# Interface mutations in an antibody Fv against a TipAS domain protein

The starting design is an antibody Fv modelled against a TipAS antibiotic-recognition domain-containing protein from Gammaproteobacteria. All structures and binding outcomes here are computed predictions, and none comes from an assay.

Target sequence: MNDHSSFYFQSYEQWRHAITVRCNITLTSEYARTRIAALNDASDTHTKEFAAKYGEAYLNQVIDWFSRAEQEA

Starting design: VH: QVQLQHSGGGLEQPGGSLRISCAASGFDISEYPMSWVRQAPGKGLQWVSTISGYRGITHYADSVRGRFTVSRDTSKNMVYLQMNSLRVEDTALYYCVKGFFPDQFWGQGTLVTVSS VL: DIQMTQSPATLSVSPGETVTLSCRASQSVRDSVAWYRHKAGQAPMILVSGASSRASGAPARFSGSGYGTEFTLTITSLQSEDFAVYYCLQYYTYPLTFGQGTKVEVK

Structure prediction before any mutation:
């Protein structure tokens, strides 16, 4: 698979739909909190790979969406 | 329909301060990143600052860090840029921008002039 | 900071021609590049993001390509509204940085 293919969600609603419907994940406060912690962890391997692929600016956007999901759960 | 209404531009002296504003309608600013982009006379576009939608995390261009503060009032759906310690090179048309990528909406801009 | 360098600085062409504008990043930004058309007296218009994804509302004659450090915008069959300044922007990392612009002017 080509590593240069990237997909960026356009909105919170699109991102949330992908997480909850396409990936079949229940977006609980606990799940969101766990993801926020991992995404803020500079040593986390998956976070490093995400940041390298999509850039730090989009990583911050995804953290923002999880933060909204945590609050609204 | 999305609208961004600018206000607060004008003339200032070097070393002075000015606040410019962007009133949003048709969307909730807490749901999108909001940015300031400027263009000095005869120059290209320069990104100035971004504030994230939910957390309100701010980022600044090196040339304005420590002098400019982006902020917002989500209850009024307003975005602000407080510009302190103004310099002649801050003279520009300042655009308010809704969103990150791919979709954006740009306001028409407000002119800030800094001259002695 | 990542520098974005555009070429050429100015391009003189006739309506109906096909043109290609170039943008080079000082380090890899993968595909986190957008292109804008900026006509005098108007707000900039986003044309492309993700290096190659045409923005909603952008005319079909605009196409982008590139990955890593080298990026292009192609405009087929130039229209009168396409005589403007074009900017590339990297949004891979903060600070976000524009190229210096390419002016496309009528010959």
């Amino acid at each position: 698979m080509n590593d240069h293919s990237s997909f960026y969600f356009q909105s919170y609603e699109q991102w949330r739909h992908a997480i909850t419907v396409r990936c079949n994940i229940t977006l609980t406060s606990e799940y969101a909190r766990t993801r926020i912690a991992a995404l803020n962890d500079a040593s986390d391997t998956h976070t490093k790979e995400f940041a390298a692929k999509y850039g730090e600016a989009y990583l911050n956007q995804v953290i923002d969406w999880f933060s909204r999901a945590e609050q609204e759960a | 329909q999305v609208q961004l209404q600018h206000s607060g531009g004008g003339l200032e002296q070097p070393g002075g301060s000015l606040r410019i504003s962007c009133a949003a309608s048709g969307f909730d600013i807490s749901e999108y990143p909001m940015s300031w982009v400027r263009q000095a006379p005869g120059k290209g576009l320069q990104w100035v600052s971004t504030i994230s939608g939910y957390r309100g995390i701010t980022h600044y261009a090196d040339s304005v860090r420590g002098r400019f503060t982006v902020s917002r009032d989500t209850s009024k759906n307003m975005v602000y840029l407080q510009m302190n310690s103004l310099r002649v090179e801050d003279t520009a048309l300042y655009y308010c921008v809704k969103g990150f990528f791919p979709d954006q909406f740009w306001g028409q801009g407000t002119l800030v002039t800094v001259s002695s | 900071d990542i520098q974005m360098t555009q070429s050429p600085a100015t391009l003189s062409v006739s309506p109906g021609e096909t043109v290609t504008l170039s943008c080079r990043a000082s380090q890899s930004v993968r595909d986190s590049v957008a292109w804008y058309r900026h006509k005098a007296g108007q707000a900039p218009m986003i044309l492309v993001s993700g290096a190659s994804s045409r923005a909603s509302g952008a005319p079909a004659r605009f196409s982008g390509s590139g990955y890593g450090t080298e990026f292009t915008l192609t405009i087929t069959s130039l229209q009168s509204e396409d005589f403007a300044v074009y900017y590339c922007l990297q949004y891979y990392t903060y600070p976000l940085t524009f190229g210096q612009g390419t002016k496309v002017e009528v010959k």

Binder residues are marked HC (heavy chain) or LC (light chain), and unmarked residues belong to the target. Numbering is sequential along each chain.

The HC sits against a target helix, where HC S52, HC G53, HC Y54 and HC R55 converge on D64, and HC E31 forms a salt bridge with R68. The LC covers Y8 and the stretch from A51 to A57.

## LC T93V

Relative to the starting design, LC T93V gives an equivalent predicted binder. The threonine hydrogen bonds to target E56, whereas the similarly sized but nonpolar valine rests against it. LC Y92 also loses its bond to the A51 backbone. These changes appear to cost little overall, and the starting design is retained.

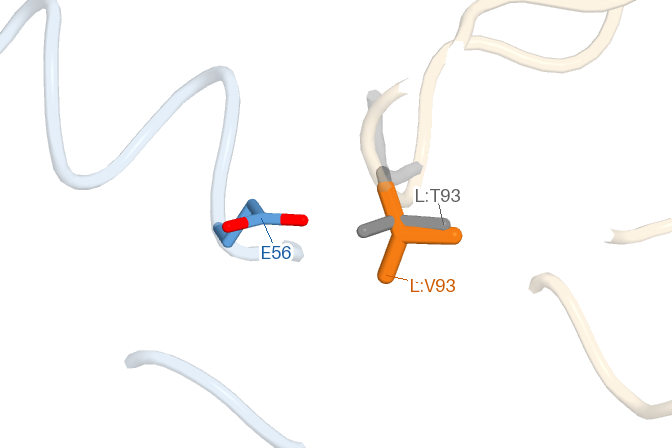
LC T93V beside target E56, with the old side chain in gray, the new one in orange and the target in blue. In every panel, a dashed line is a polar contact in that particular model; the discussion ignores those that don't recur across predictions.

## LC T93S

The candidate with LC T93S is a comparable predicted hit to the starting design. Serine keeps a hydroxyl but only grazes E56 and A57. As with valine, this suggests that the hydrogen bond to E56 is dispensable. The mutation is not kept.

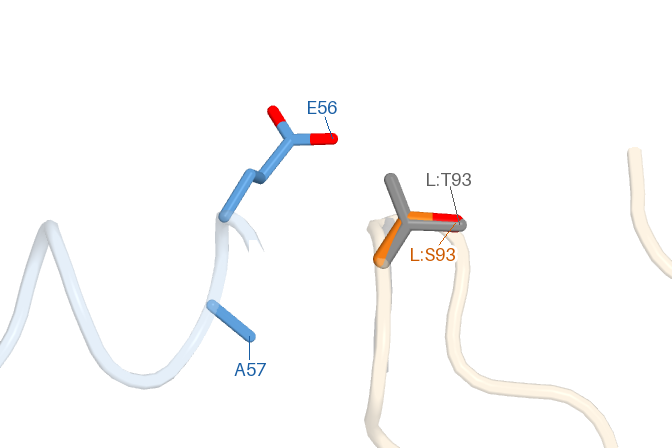
LC T93S with target E56 and A57.

## HC Y54L and HC F100W

The binder with HC Y54L and HC F100W is predicted to underperform the starting design by a wide margin. Originally, HC Y54 lies against S67, R68 and Q71 and bonds to D64 through its backbone, while HC F100 contacts A57. The candidate cannot be placed reliably, and this pairing alone cannot apportion the loss. Both mutations are dropped.

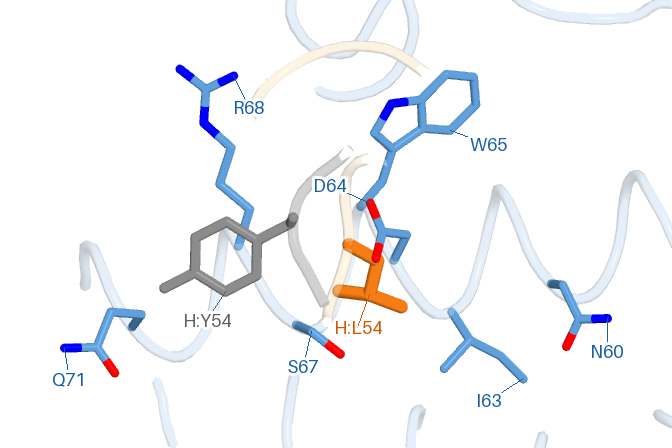
HC Y54L laid onto the earlier design's pose, with target residues including D64, S67, R68 and Q71.

## LC Y92V

The LC Y92V variant is expected to engage the target less strongly than the starting design. This CDR-L3 tyrosine lies along target A52, Y54 and G55 and hydrogen bonds to the surrounding backbone. The new contacts are uncertain, but a short, branched valine probably cannot span that surface. Tyrosine stays.

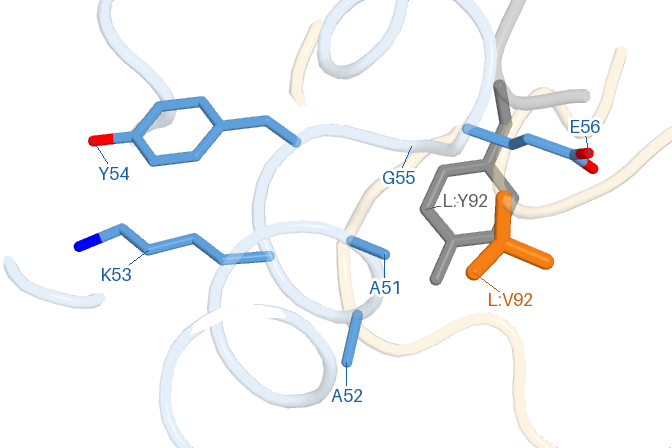
LC Y92V with the target stretch from A51 to E56.

## HC F100W

On its own, HC F100W makes the Fv a far poorer predicted binder than the starting design. Phenylalanine in CDR-H3 sits against A57, and the larger indole may not fit there, although no dependable pose confirms this. The mutation is discarded, and it could by itself account for the earlier paired loss.

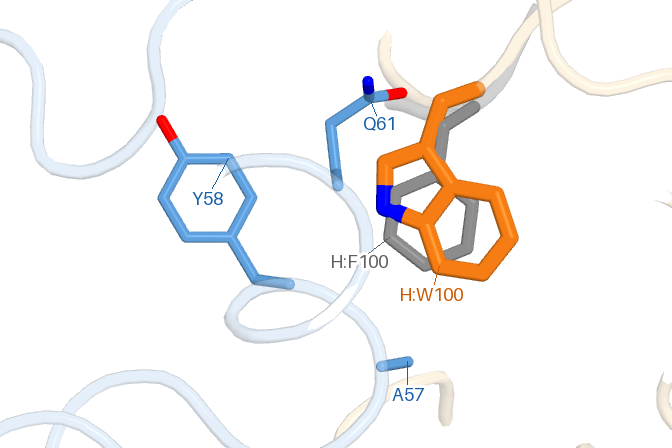
HC F100W with target A57, Y58 and Q61.

## HC Y54R and LC Y91I

Together, HC Y54R and LC Y91I yield a weaker predicted hit than the starting design. Arginine might be repelled by R68, which HC Y54 touches, and isoleucine removes the ring that LC Y91 sets against Y8. With no settled pose and neither mutation tested alone, the cause remains open. Neither is kept.

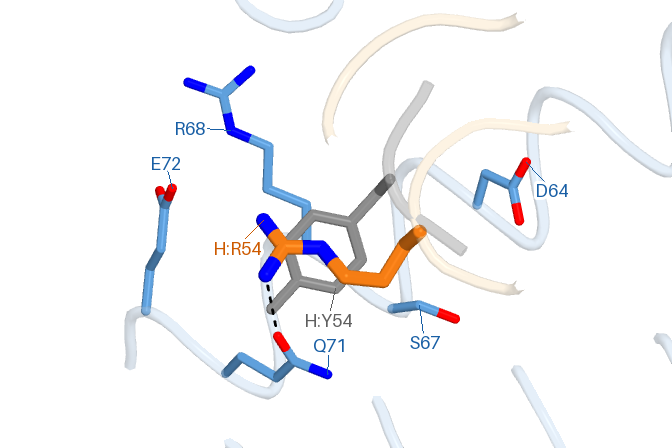
HC Y54R with target D64, S67, R68, Q71 and E72.

## HC R55G

The binder with HC R55G falls far short of the starting design in predicted binding. The CDR-H2 arginine forms a salt bridge with D64, bonds to the N60 backbone and lies against I63 and S67. The glycine variant has no trustworthy placement, plausibly because it loses both the charge and the packing. Arginine stays.

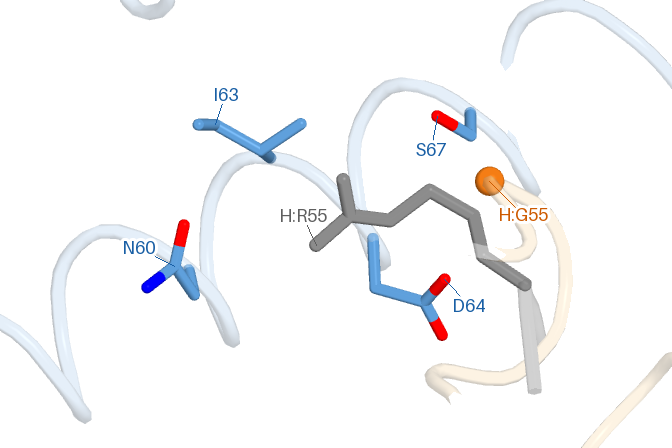
HC R55G with target N60, I63, D64 and S67.

## LC Y94L

The LC Y94L variant is modelled to engage the target less strongly than the starting design. Tyrosine covers E56 and A57 and bonds to E56 through its backbone. Leucine may be a poor substitute for the flat ring, though its contacts are unresolved. It is not carried forward.

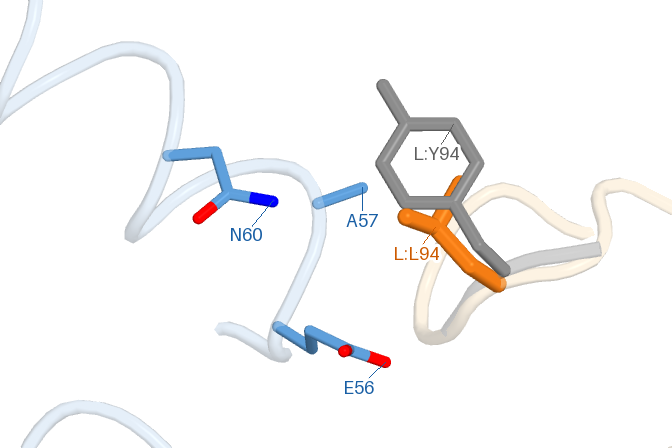
LC Y94L with target E56, A57 and N60.

## HC F100D

Relative to the starting design, HC F100D gives a far poorer predicted binder. No reliable pose emerges, but aspartate would replace the nonpolar contact at A57 with a charge that is costly to bury. Taken with the tryptophan result, this suggests that both size and hydrophobicity matter. Phenylalanine stays.

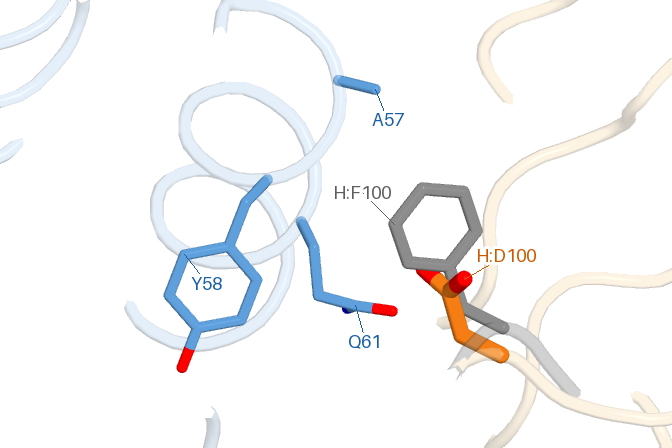
HC F100D laid onto the earlier design's pose, with target A57, Y58 and Q61.

## HC P33G

The candidate with HC P33G is a weaker predicted hit than the starting design. Proline in CDR-H1 rests on Q61, whereas glycine makes no lasting contact. HC R55 also loses its backbone bond to D64 and its packing on S67, so added flexibility may unsettle the neighboring loop. New LC contacts with S6 and E56 apparently do not compensate, and proline is retained.

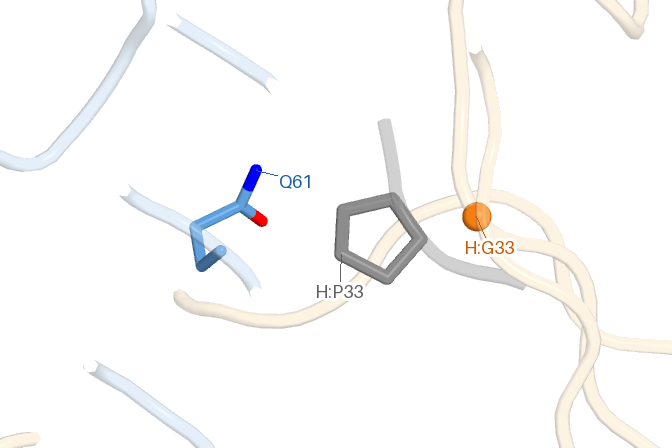
HC P33G with target Q61.

## LC Y94K

The binder with LC Y94K is predicted to underperform the starting design greatly. Lysine could in principle pair with E56, but the model yields no clear binding arrangement. As with leucine, losing the ring over E56 and A57 is a plausible cause. The starting design remains the best design so far.

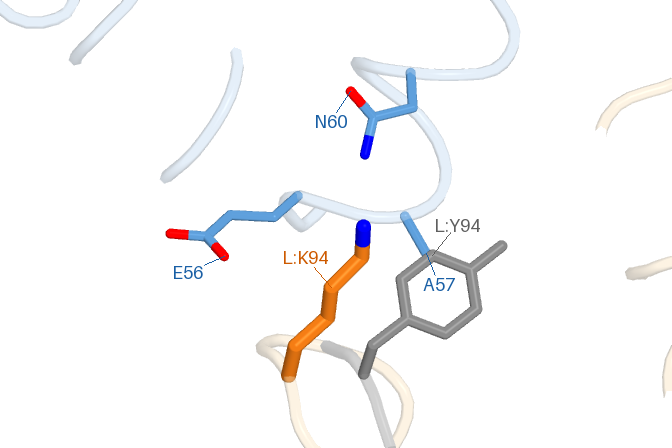
LC Y94K with target E56, A57 and N60.

## HC F101L and LC D31G

The variant with HC F101L and LC D31G is expected to engage the target more strongly than the starting design. HC F101 only brushes F9, and leucine has no consistent contact. LC D31 gives up its hydrogen bond to Y8 on becoming glycine.

Elsewhere, HC H59 gains a bond to N60, HC F100 reaches Y58, and HC E31 approaches the like-charged E72, while CDR-H2 loses hydrogen bonds to D64. These mixed changes do not clearly explain the gain, and neither mutation can be credited alone. Both are carried forward.

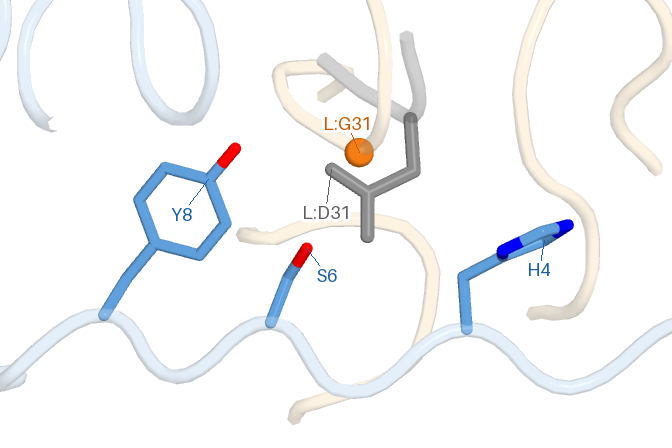
LC D31G with target H4, S6 and Y8.

## HC P102G

Relative to the best design so far, HC P102G makes the Fv a better predicted binder. Proline leans on Q10, whereas glycine forms a backbone-to-backbone hydrogen bond with it. Glycine's flexibility and its amide hydrogen, which proline lacks, may suit this target loop.

HC L101 replaces HC F100 against Y58, LC S49 bonds to Q10, and the LC G31 backbone bonds to Y8. Bonds from HC H59 to N60 and LC T93 to E56 are lost. The mutation is kept.

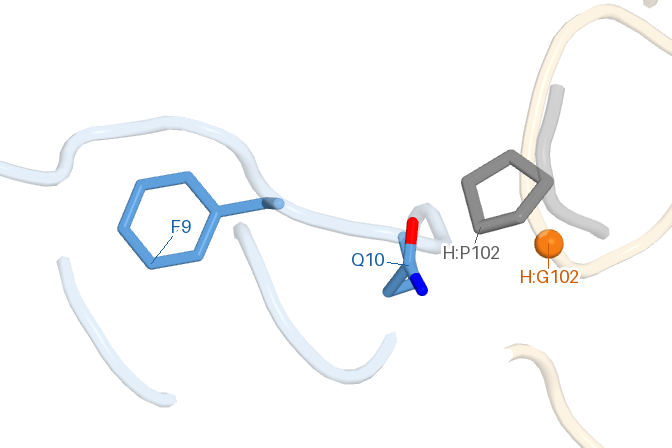
HC P102G with target F9 and Q10.

## HC S52R

The candidate with HC S52R is a stronger predicted hit than the best design so far. By this stage the serine scarcely reaches D64. The longer, positively charged arginine forms a salt bridge with D64, hydrogen bonds to the side chain and backbone of N60, and lies against both residues, which probably explains the gain.

LC R30 also gains contact with K53, while HC G53 loses its bond to D64 and HC R55 releases N40 and I63. The mutation is carried forward.

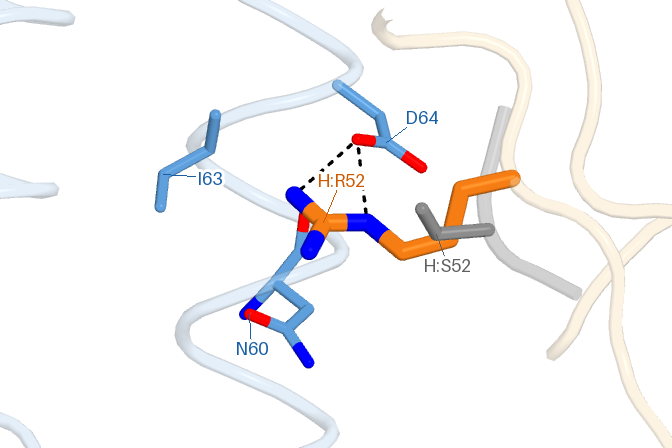
HC S52R with target N60, I63 and D64.

## HC R55Q

The binder with HC R55Q is predicted to match the best design so far. Neither arginine nor glutamine holds a steady target contact in this background. The contrast with HC R55G suggests that HC R52 has taken over as the partner of D64, although glutamine and glycine also differ in size and flexibility. The mutation is not kept.

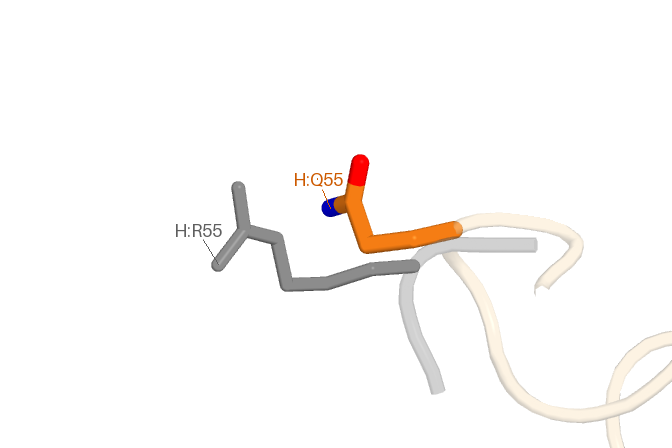
HC R55Q, with no target residue close enough to be drawn.

## The resulting design

The overall best design carries HC S52R, HC F101L, HC P102G and LC D31G. It is predicted to bind far better than the starting design, and its interface is modelled with confidence.

Final design: VH: QVQLQHSGGGLEQPGGSLRISCAASGFDISEYPMSWVRQAPGKGLQWVSTIRGYRGITHYADSVRGRFTVSRDTSKNMVYLQMNSLRVEDTALYYCVKGFLGDQFWGQGTLVTVSS VL: DIQMTQSPATLSVSPGETVTLSCRASQSVRGSVAWYRHKAGQAPMILVSGASSRASGAPARFSGSGYGTEFTLTITSLQSEDFAVYYCLQYYTYPLTFGQGTKVEVK

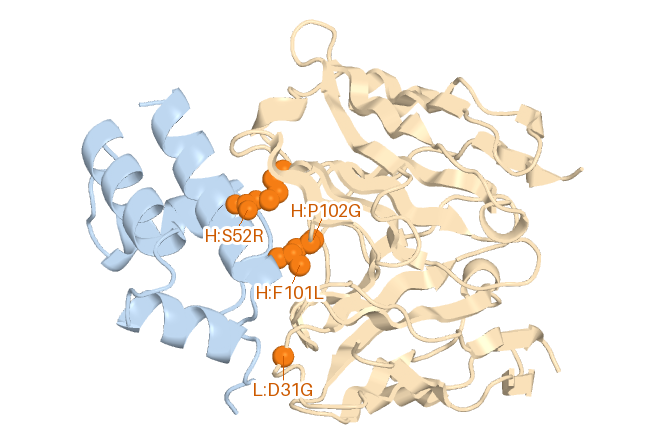
The whole final complex, with the target in pale blue, the binder in pale orange and the side chains that differ from the start as orange spheres.

## What the predictions favor

On the target helix, the predictions favor an arginine that reaches D64, supplied first by HC R55 and later by HC R52, which also bonds to N60. Across A52 to Q61, they favor aromatic rings at LC Y92, LC Y94 and HC F100. Near Q10, they favor HC G102, whose backbone can pair with the target's. HC L101 and LC G31 are supported only as a pair.

LC position 93 tolerates valine or serine, and HC position 55 tolerates glutamine once HC R52 is present. The predictions argue against tryptophan or aspartate at HC position 100, the nonaromatic replacements tried at LC positions 92 and 94, and HC Y54R combined with LC Y91I. Glycine depends on its setting: it is favored beside Q10, but disfavored in place of HC P33 or the arginine that pairs with D64.